# A nanobody against a Paenibacillus DUF1659 protein

The starting design is a 123-residue nanobody that lies across a helix and a neighbouring strand of its target, a DUF1659 domain-containing protein from Paenibacillus. All structures and effects described here come from computation, not from experiment.

Target sequence: MKTIYENYRGFKIHKDDSTYKAIQADQIMFAQSPLSEVLDSIDHYIDVTESTNTAHLTSTLPQN

Starting design: EVQLLESGGGEVQPGGSLRLSCAASHMTGIILLMSWYRQAPGKQREWVSTIFGDGYINYAESVKGRFTISRDNAKNTLYLQMSSLRAEDTAVYYCATIILDLEDPYPTLQNYWGQGTLVTVKP

Backbone model:
């Protein structure tokens, strides 16, 4: 097992055999090949999380 | 709280098919993603597939082309259609979700897991 990134947008990425594993909080969240697919999955996860959090904050702000 | 209940596991011959279901209840937040994981005896839990709230889907390399994840929003149910099953697919399959929990005053991300359903692919 080899560490590829210690911190890619909050994820640690390890290579195990031919698979790249994205780990957050000691949980394997994605295991894909090639590396670009794992990076895309992380990017999408971050984008969805940020968009959802922003929409929630907007909907919970007081409206006059 | 959010509860996830998997079903559809069983015994199947190599090359066979099974469809797993995960019924979600008591949903109190916004679903960011739902996933399938699996754990064979004596092995680390392995990610299988994820479907995001916006419909984006990804698969582990080991199941690509053989498994299909899908979701029925009206029934709050996640599915995993498994085909071309092999002995190495034998495991307990778990449903999991990440939810933006809308607790006052600070929304947080919460992980929920089901209890698992056993899939056995006979040698």
């Amino acid at each position: 097992m080899k560490t590829i990134y210690e911190n890619y947008r909050g994820f640690k990425i390890h290579k195990d055999d031919s698979t790249y594993k994205a780990i957050q909080a000691d949980q394997i969240m994605f295991a894909q090949s090639p590396l670009s697919e794992v990076l895309d999955s992380i990017d999408h996860y971050i984008d969805v999380t940020e968009s959802t959090n922003t929409a929630h904050l907007t909907s919970t702000l007081p409206q006059n | 709280e959010v509860q996830l209940l998997e079903s559809g596991g069983g015994e199947v011959q190599p090359g066979g098919s099974l469809r797993l279901s995960c019924a979600a209840s008591h949903m109190t937040g916004i679903i960011l993603l739902m996933s399938w994981y699996r754990q064979a005896p004596g092995k680390q839990r392995e990610w299988v597939s994820t479907i995001f709230g916006d419909g984006y889907i990804n698969y582990a390399e080991s199941v690509k082309g053989r498994f299909t994840i899908s979701r029925d929003n009206a029934k709050n149910t996640l599915y995993l259609q498994m085909s071309s099953l092999r002995a190495e697919d034998t495991a307990v399959y778990y449903c999991a979700t990440i939810i933006l929990d809308l607790e006052d005053p600070y929304p947080t991300l919460q992980n929920y897991w089901g209890q698992g359903t056993l899939v056995t692919v006979k040698p």

Numbering runs sequentially along each chain, not by an antibody scheme. Target residues are always labelled as such, and all others belong to the binder.

Framework residues Y37 and W47 hydrogen-bond to the strand backbone at target I28 and M29. In CDR2, F52 rests against target F30, H44 and Y45, while D54 and Y56 also meet target H44. CDR1 and CDR3 cover the helix farther along, around target T49 and T52, and framework K64 forms a salt bridge with target E37. Each trial modifies the working design, meaning the best one so far.

## The loops along the target helix

Trial 1 changes I to N at position 30 in CDR1 and L to H at position 109 in CDR3. The old residues touch target T52 and T49, respectively. The variant is predicted to keep about the same affinity and is not adopted. N30 has no stable contact, H109 still meets target T49, and I98 picks up target Y45, which may offset the loss.

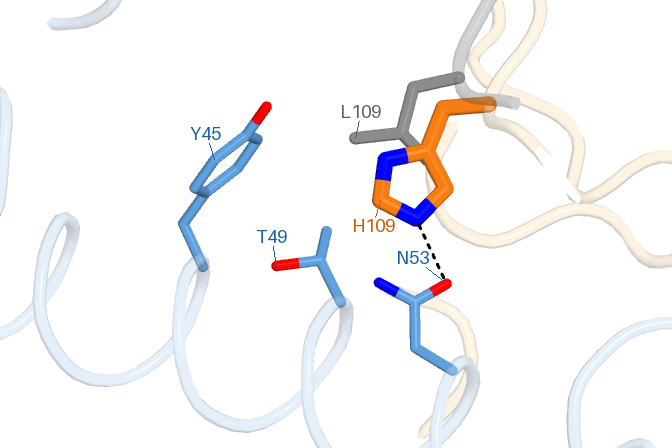
L to H at position 109 near target Y45, T49 and N53, with the old side chain gray, the new one orange and target residues blue. The close-ups each come from a single predicted structure, whose polar contacts are dashed; some don't hold up in repeat predictions, and the text doesn't count them.

Trial 2 combines L to I at position 33 in CDR1 with Y to R at position 56 in CDR2. L33 leans on target Y45, and Y56 on target H44. The result is a predicted loss of affinity. The variant cannot be placed reliably on the target, so contacts do not reveal which replacement is responsible.

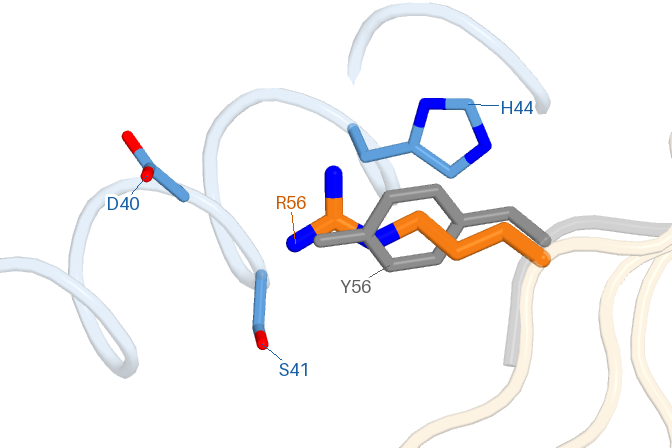
Y to R at position 56, with target D40, S41 and H44.

Trial 3 makes two CDR1 replacements, H to G at position 26 and L to Y at position 32. H26 has no lasting contact, whereas L32 touches target T49 and T52. Binding-wise, the variant is expected to be impaired. No dependable arrangement emerges. Tyrosine may be too bulky here, or glycine may loosen the loop.

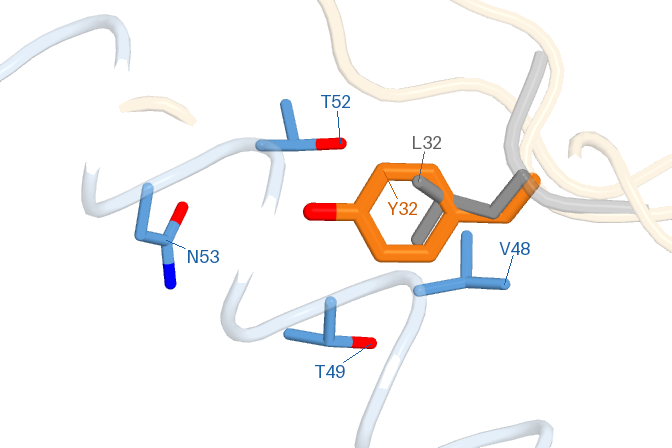
L to Y at position 32, with target V48, T49, T52 and N53.

Trial 4 pairs L to I at position 33 with F to L at position 52. Both old residues touch target Y45, and F52 also reaches target F30 and H44. The variant is predicted to lose affinity. Its placement is uncertain, but reshaping two side chains on one aromatic patch could plausibly spoil the fit.

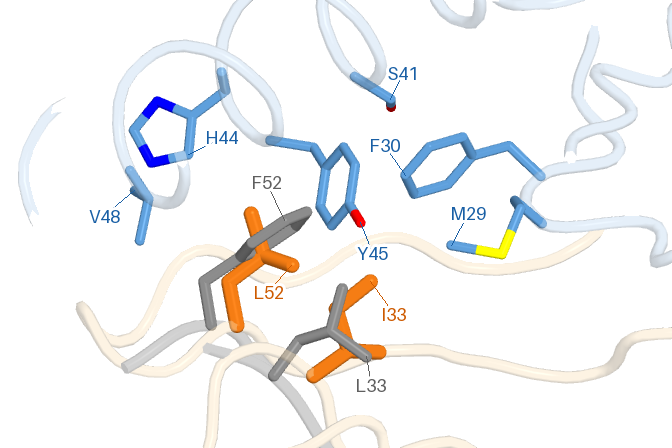
F to L at position 52 and L to I at position 33, with target F30, H44 and Y45.

Trial 5 changes only I to T at position 30, where isoleucine touches target T52. Predicted affinity is roughly at parity, so the starting design stays. As with asparagine, that contact disappears and I98 meets target Y45, suggesting that a hydrophobic residue at position 30 is dispensable.

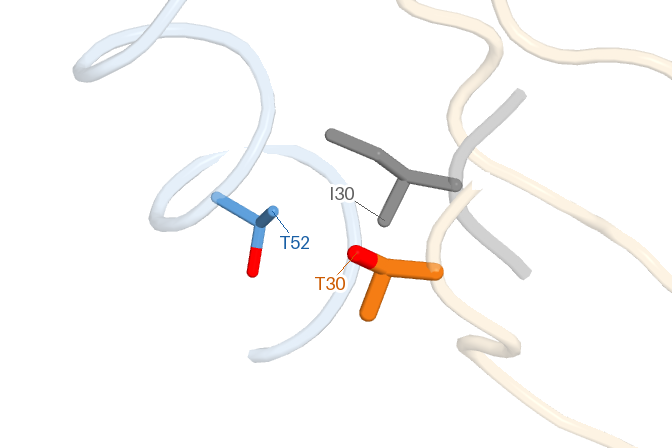
I to T at position 30, with target T52.

## CDR1 and CDR3 around the helix tip

Trial 6 changes L to P at position 32 and L to R at position 100 in CDR3. L32 lies against target T49 and T52, and L100 against target T52 and N53. Modelled binding is essentially unchanged, and neither replacement is kept. The binder shifts, placing P32 on target V48 and T49 while R100 only grazes target T49 and S51. Gains elsewhere, including F52 on target V48, may balance contacts lost by I30, E61 and L102.

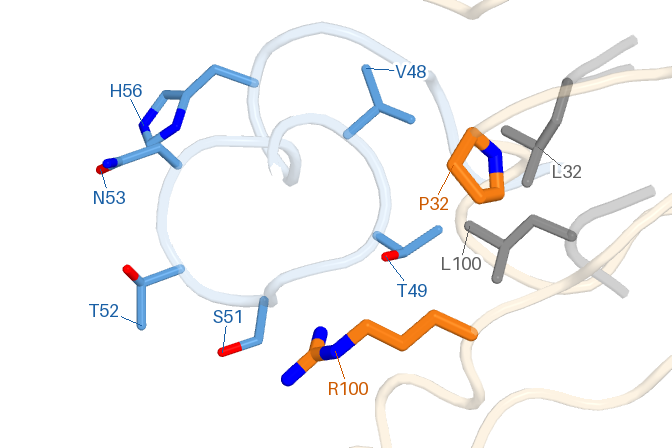
L to P at position 32 and L to R at position 100, with target V48, T49, S51 and T52.

Trial 7 combines L to R at position 100 with L to Y at position 102. L100 touches target T52 and N53, and L102 touches target H56. The variant is predicted to gain affinity and becomes the working design. R100 hydrogen-bonds to the backbone of target S51, while Y102 merely brushes target L61. The binder shifts, adding packing on target H44, Y45 and V48 and giving up some on target T52 and H56. Arginine may suit the exposed carbonyls at a helix end, although neither replacement is tested alone.

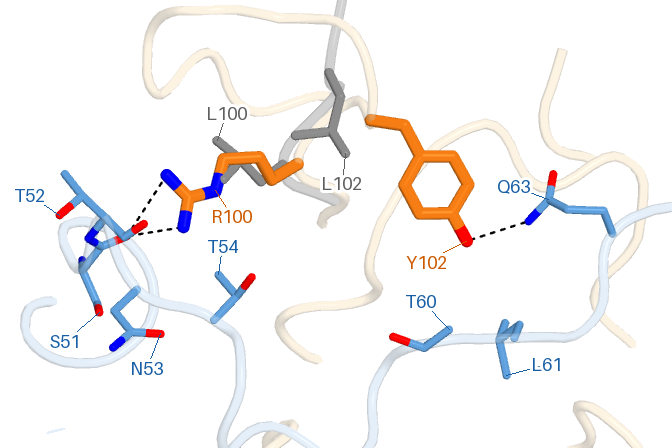
L to R at position 100 and L to Y at position 102 near target S51, T52 and L61, with the old binder overlaid on the new pose.

Trial 8 changes I to L at position 98, a CDR3 residue now resting on target Y45. The prediction is near parity in affinity, and I98 stays. Leucine holds the same contact and L32 reaches target V48, so either isomer seems able to cover the ring.

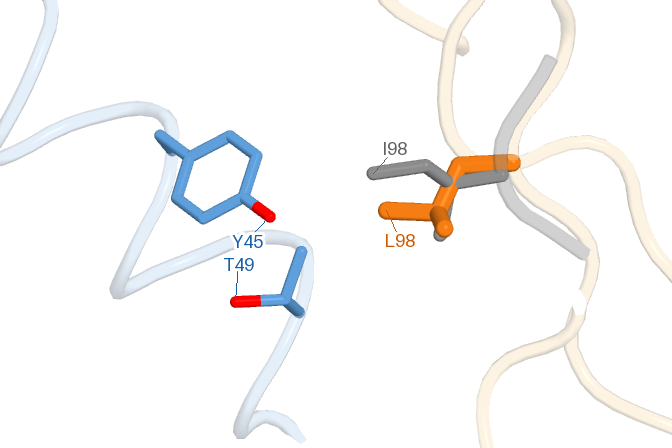
I to L at position 98, with target Y45 and T49.

Trial 9 changes L to I at position 32, where leucine now touches only target T49. In binding terms, the variant is predicted to improve, and it becomes the working design. I32 spans target Y45, V48, T49 and T52. As the binder resettles, Y37 gains hydrogen bonds to target Q27 and the backbone of target I28, and W47 to the backbone of target M29, though F52 and E61 shed some contacts. Isoleucine branches closer to the backbone than leucine, which probably fits better between these helical turns.

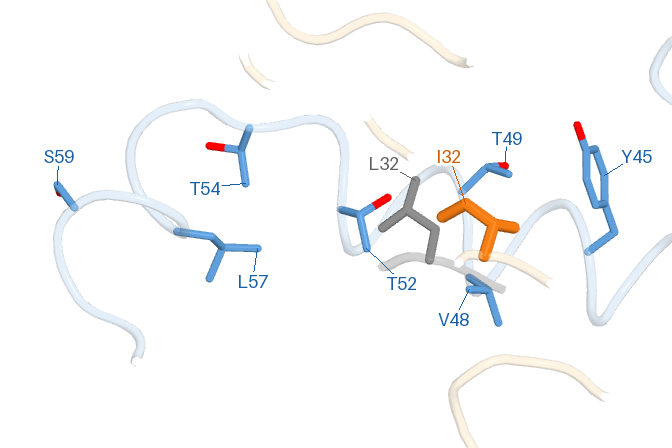
L to I at position 32, with target Y45, V48, T49 and T52.

## CDR2 and the aromatic patch

Trial 10 changes F to T at position 52, whose ring contacts target F30, H44 and Y45. The variant is expected to lose affinity. Threonine reaches only target H44, and new contacts from I30, N58 and I98 do not make up the difference. A small polar side chain probably leaves too much of the patch uncovered.

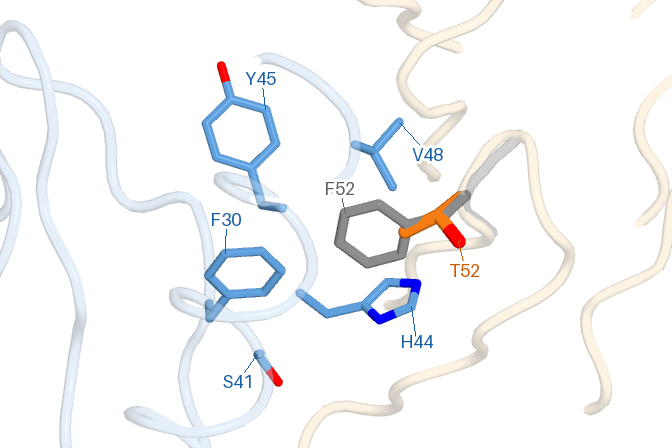
F to T at position 52, with target F30, H44 and Y45.

Trial 11 changes G to A at position 29 in CDR1 and Y to T at position 59 in CDR2. G29 has no regular partner, and Y59 only skims target Q32. The outcome is a predicted drop in affinity. A29 also lacks a partner and T59 skims target A31 and Q32, so the contacts do not explain the loss.

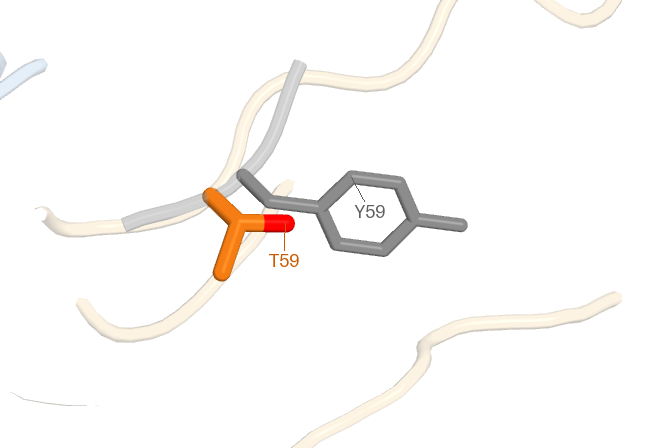
Y to T at position 59, with no target residue near enough to draw.

Trial 12 pairs G to S at position 29, which makes no stable contact, with F to L at position 52, on target F30, H44 and Y45. Computed binding is about unchanged, and the working design stands. S29 stays unengaged. L52 retains target H44 and Y45, while T50 takes up target F30. Leucine seems hydrophobic enough to serve here, although the surrounding sequence differs too much from trial 4 to explain that result.

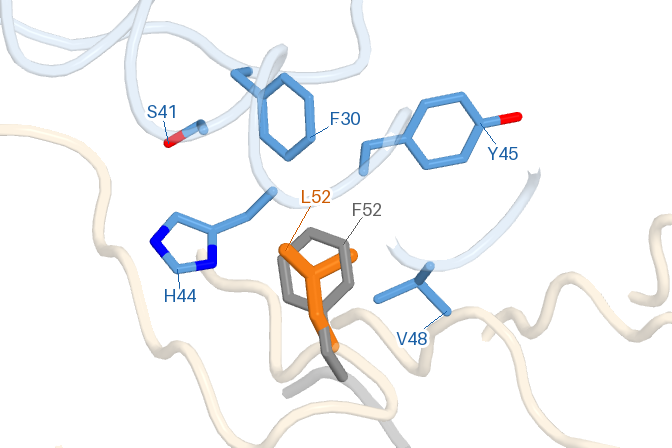
F to L at position 52, with target F30, H44, Y45 and V48.

Trial 13 changes F to M at position 52 and N to V at position 58. F52 covers the aromatic patch, while N58 touches target Q32 and hydrogen-bonds to target S41. The variant is predicted to gain affinity, and both replacements enter the working design. M52 keeps target F30, H44 and Y45, V58 settles against target F30, and I30 regains target T52. Flexible methionine and nonpolar valine may together bury the patch more snugly, but their contributions cannot be separated.

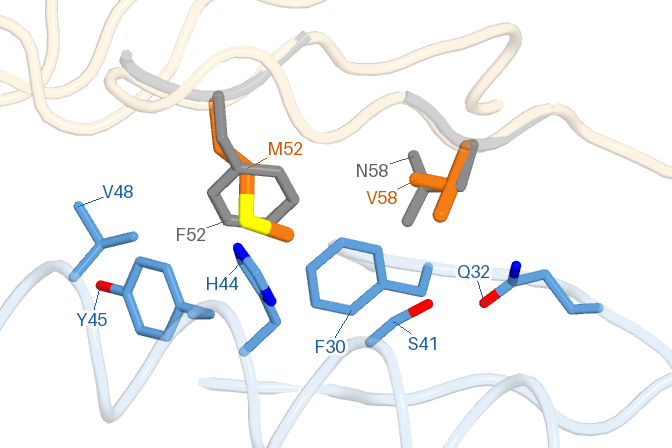
F to M at position 52 and N to V at position 58, with target F30, Q32, S41, H44 and Y45.

## CDR3 and the borders of the aromatic patch

Trial 14 changes Y to G at position 106 and P to G at position 107 in CDR3. Y106 has no consistent contact, and P107 just reaches target N53. Predicted affinity stays about level, and the pair is not kept. G106 lightly touches target N53, T54 and A55, while G107 has no stable partner. The old side chains apparently contribute little.

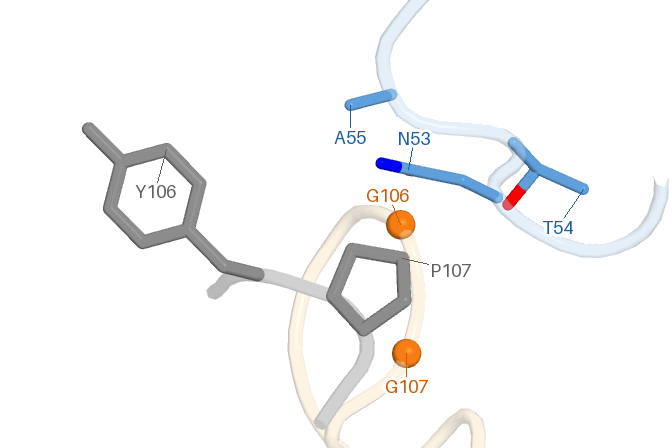
Y to G at position 106 and P to G at position 107 near target N53, T54 and A55, with the old binder overlaid on the new pose.

Trial 15 changes only Y to R at position 56, where tyrosine lies against target H44. Binding is predicted to be severely impaired. The nanobody adopts a different pose, with R56 hydrogen-bonded to target T54. This suggests that ring packing on the histidine helps hold CDR2 in place, and the same replacement may have contributed to the loss in trial 2.

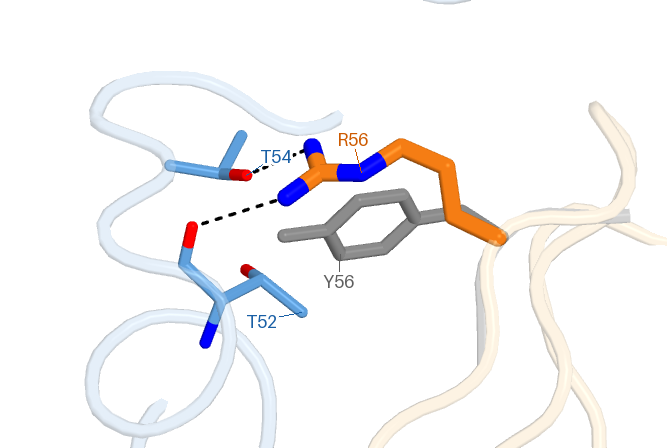
Y to R at position 56 near target T52 and T54, with the old binder overlaid on the new pose.

Trial 16 combines L to Y at position 33 with Y to L at position 106. L33 touches target Y45, and Y106 has no regular partner. The variant is expected to keep similar affinity and is not adopted. Y33 retains target Y45, packs against target M29 and F30, and hydrogen-bonds to the backbone of target M29, while L106 stays unengaged. The added contacts bring no clear benefit, perhaps because burying a hydroxyl has its own cost.

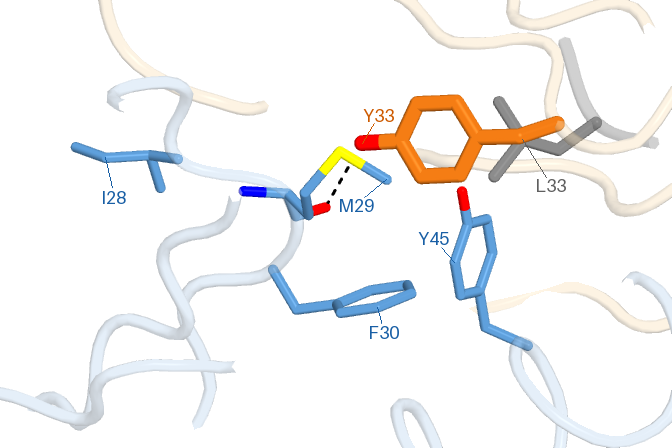
L to Y at position 33, with target I28, M29, F30 and Y45.

Trial 17 changes Y to L at position 102 and Y to G at position 106. Y102 now hydrogen-bonds to the backbone of target T52, while Y106 has no lasting contact. Binding-wise, the prediction is about unchanged, so the working design stays. Neither new residue holds a contact, which suggests that the Y102 hydrogen bond is expendable.

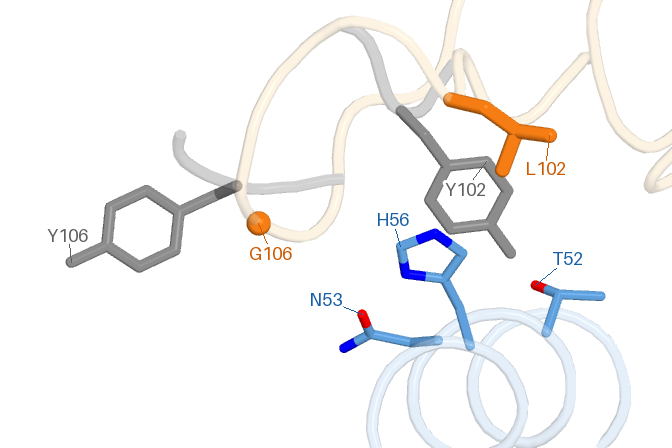
Y to L at position 102 and Y to G at position 106, with target T52, N53 and H56.

## The interface as a whole

The best design is the variant from trial 13, which differs from the start by I32, M52, V58, R100 and Y102. Its interface is modelled with confidence, and its predicted binding is far better than that of the starting design.

Final design: EVQLLESGGGEVQPGGSLRLSCAASHMTGIIILMSWYRQAPGKQREWVSTIMGDGYIVYAESVKGRFTISRDNAKNTLYLQMSSLRAEDTAVYYCATIIRDYEDPYPTLQNYWGQGTLVTVKP

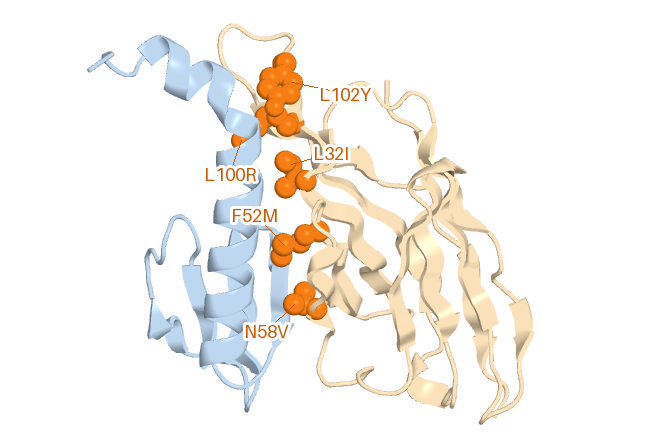
The final complex, with the target pale blue, the binder pale orange and side chains that differ from the start as orange spheres.

The predictions favor hydrophobic cover over target F30, H44 and Y45. That means a sizeable nonpolar residue at position 52, best as methionine paired with valine at 58, and a tyrosine at 56. They favor isoleucine at 32 along the helix and, at its tip, arginine at 100, which in the final model hydrogen-bonds to target T52 and the backbone of target T49. Y37 and W47 on the strand, D54 on target H44 and K64 on target E37 complete the interface, though no trial tests them.

Positions 30, 98, 102, 106, 107 and 109 appear tolerant of the replacements tried. The predictions argue against a small polar residue such as threonine at 52 and, most strongly, against arginine at 56. Tyrosine at 32, isoleucine at 33 and the pairing of alanine at 29 with threonine at 59 also warrant caution, although each is seen only in a double replacement.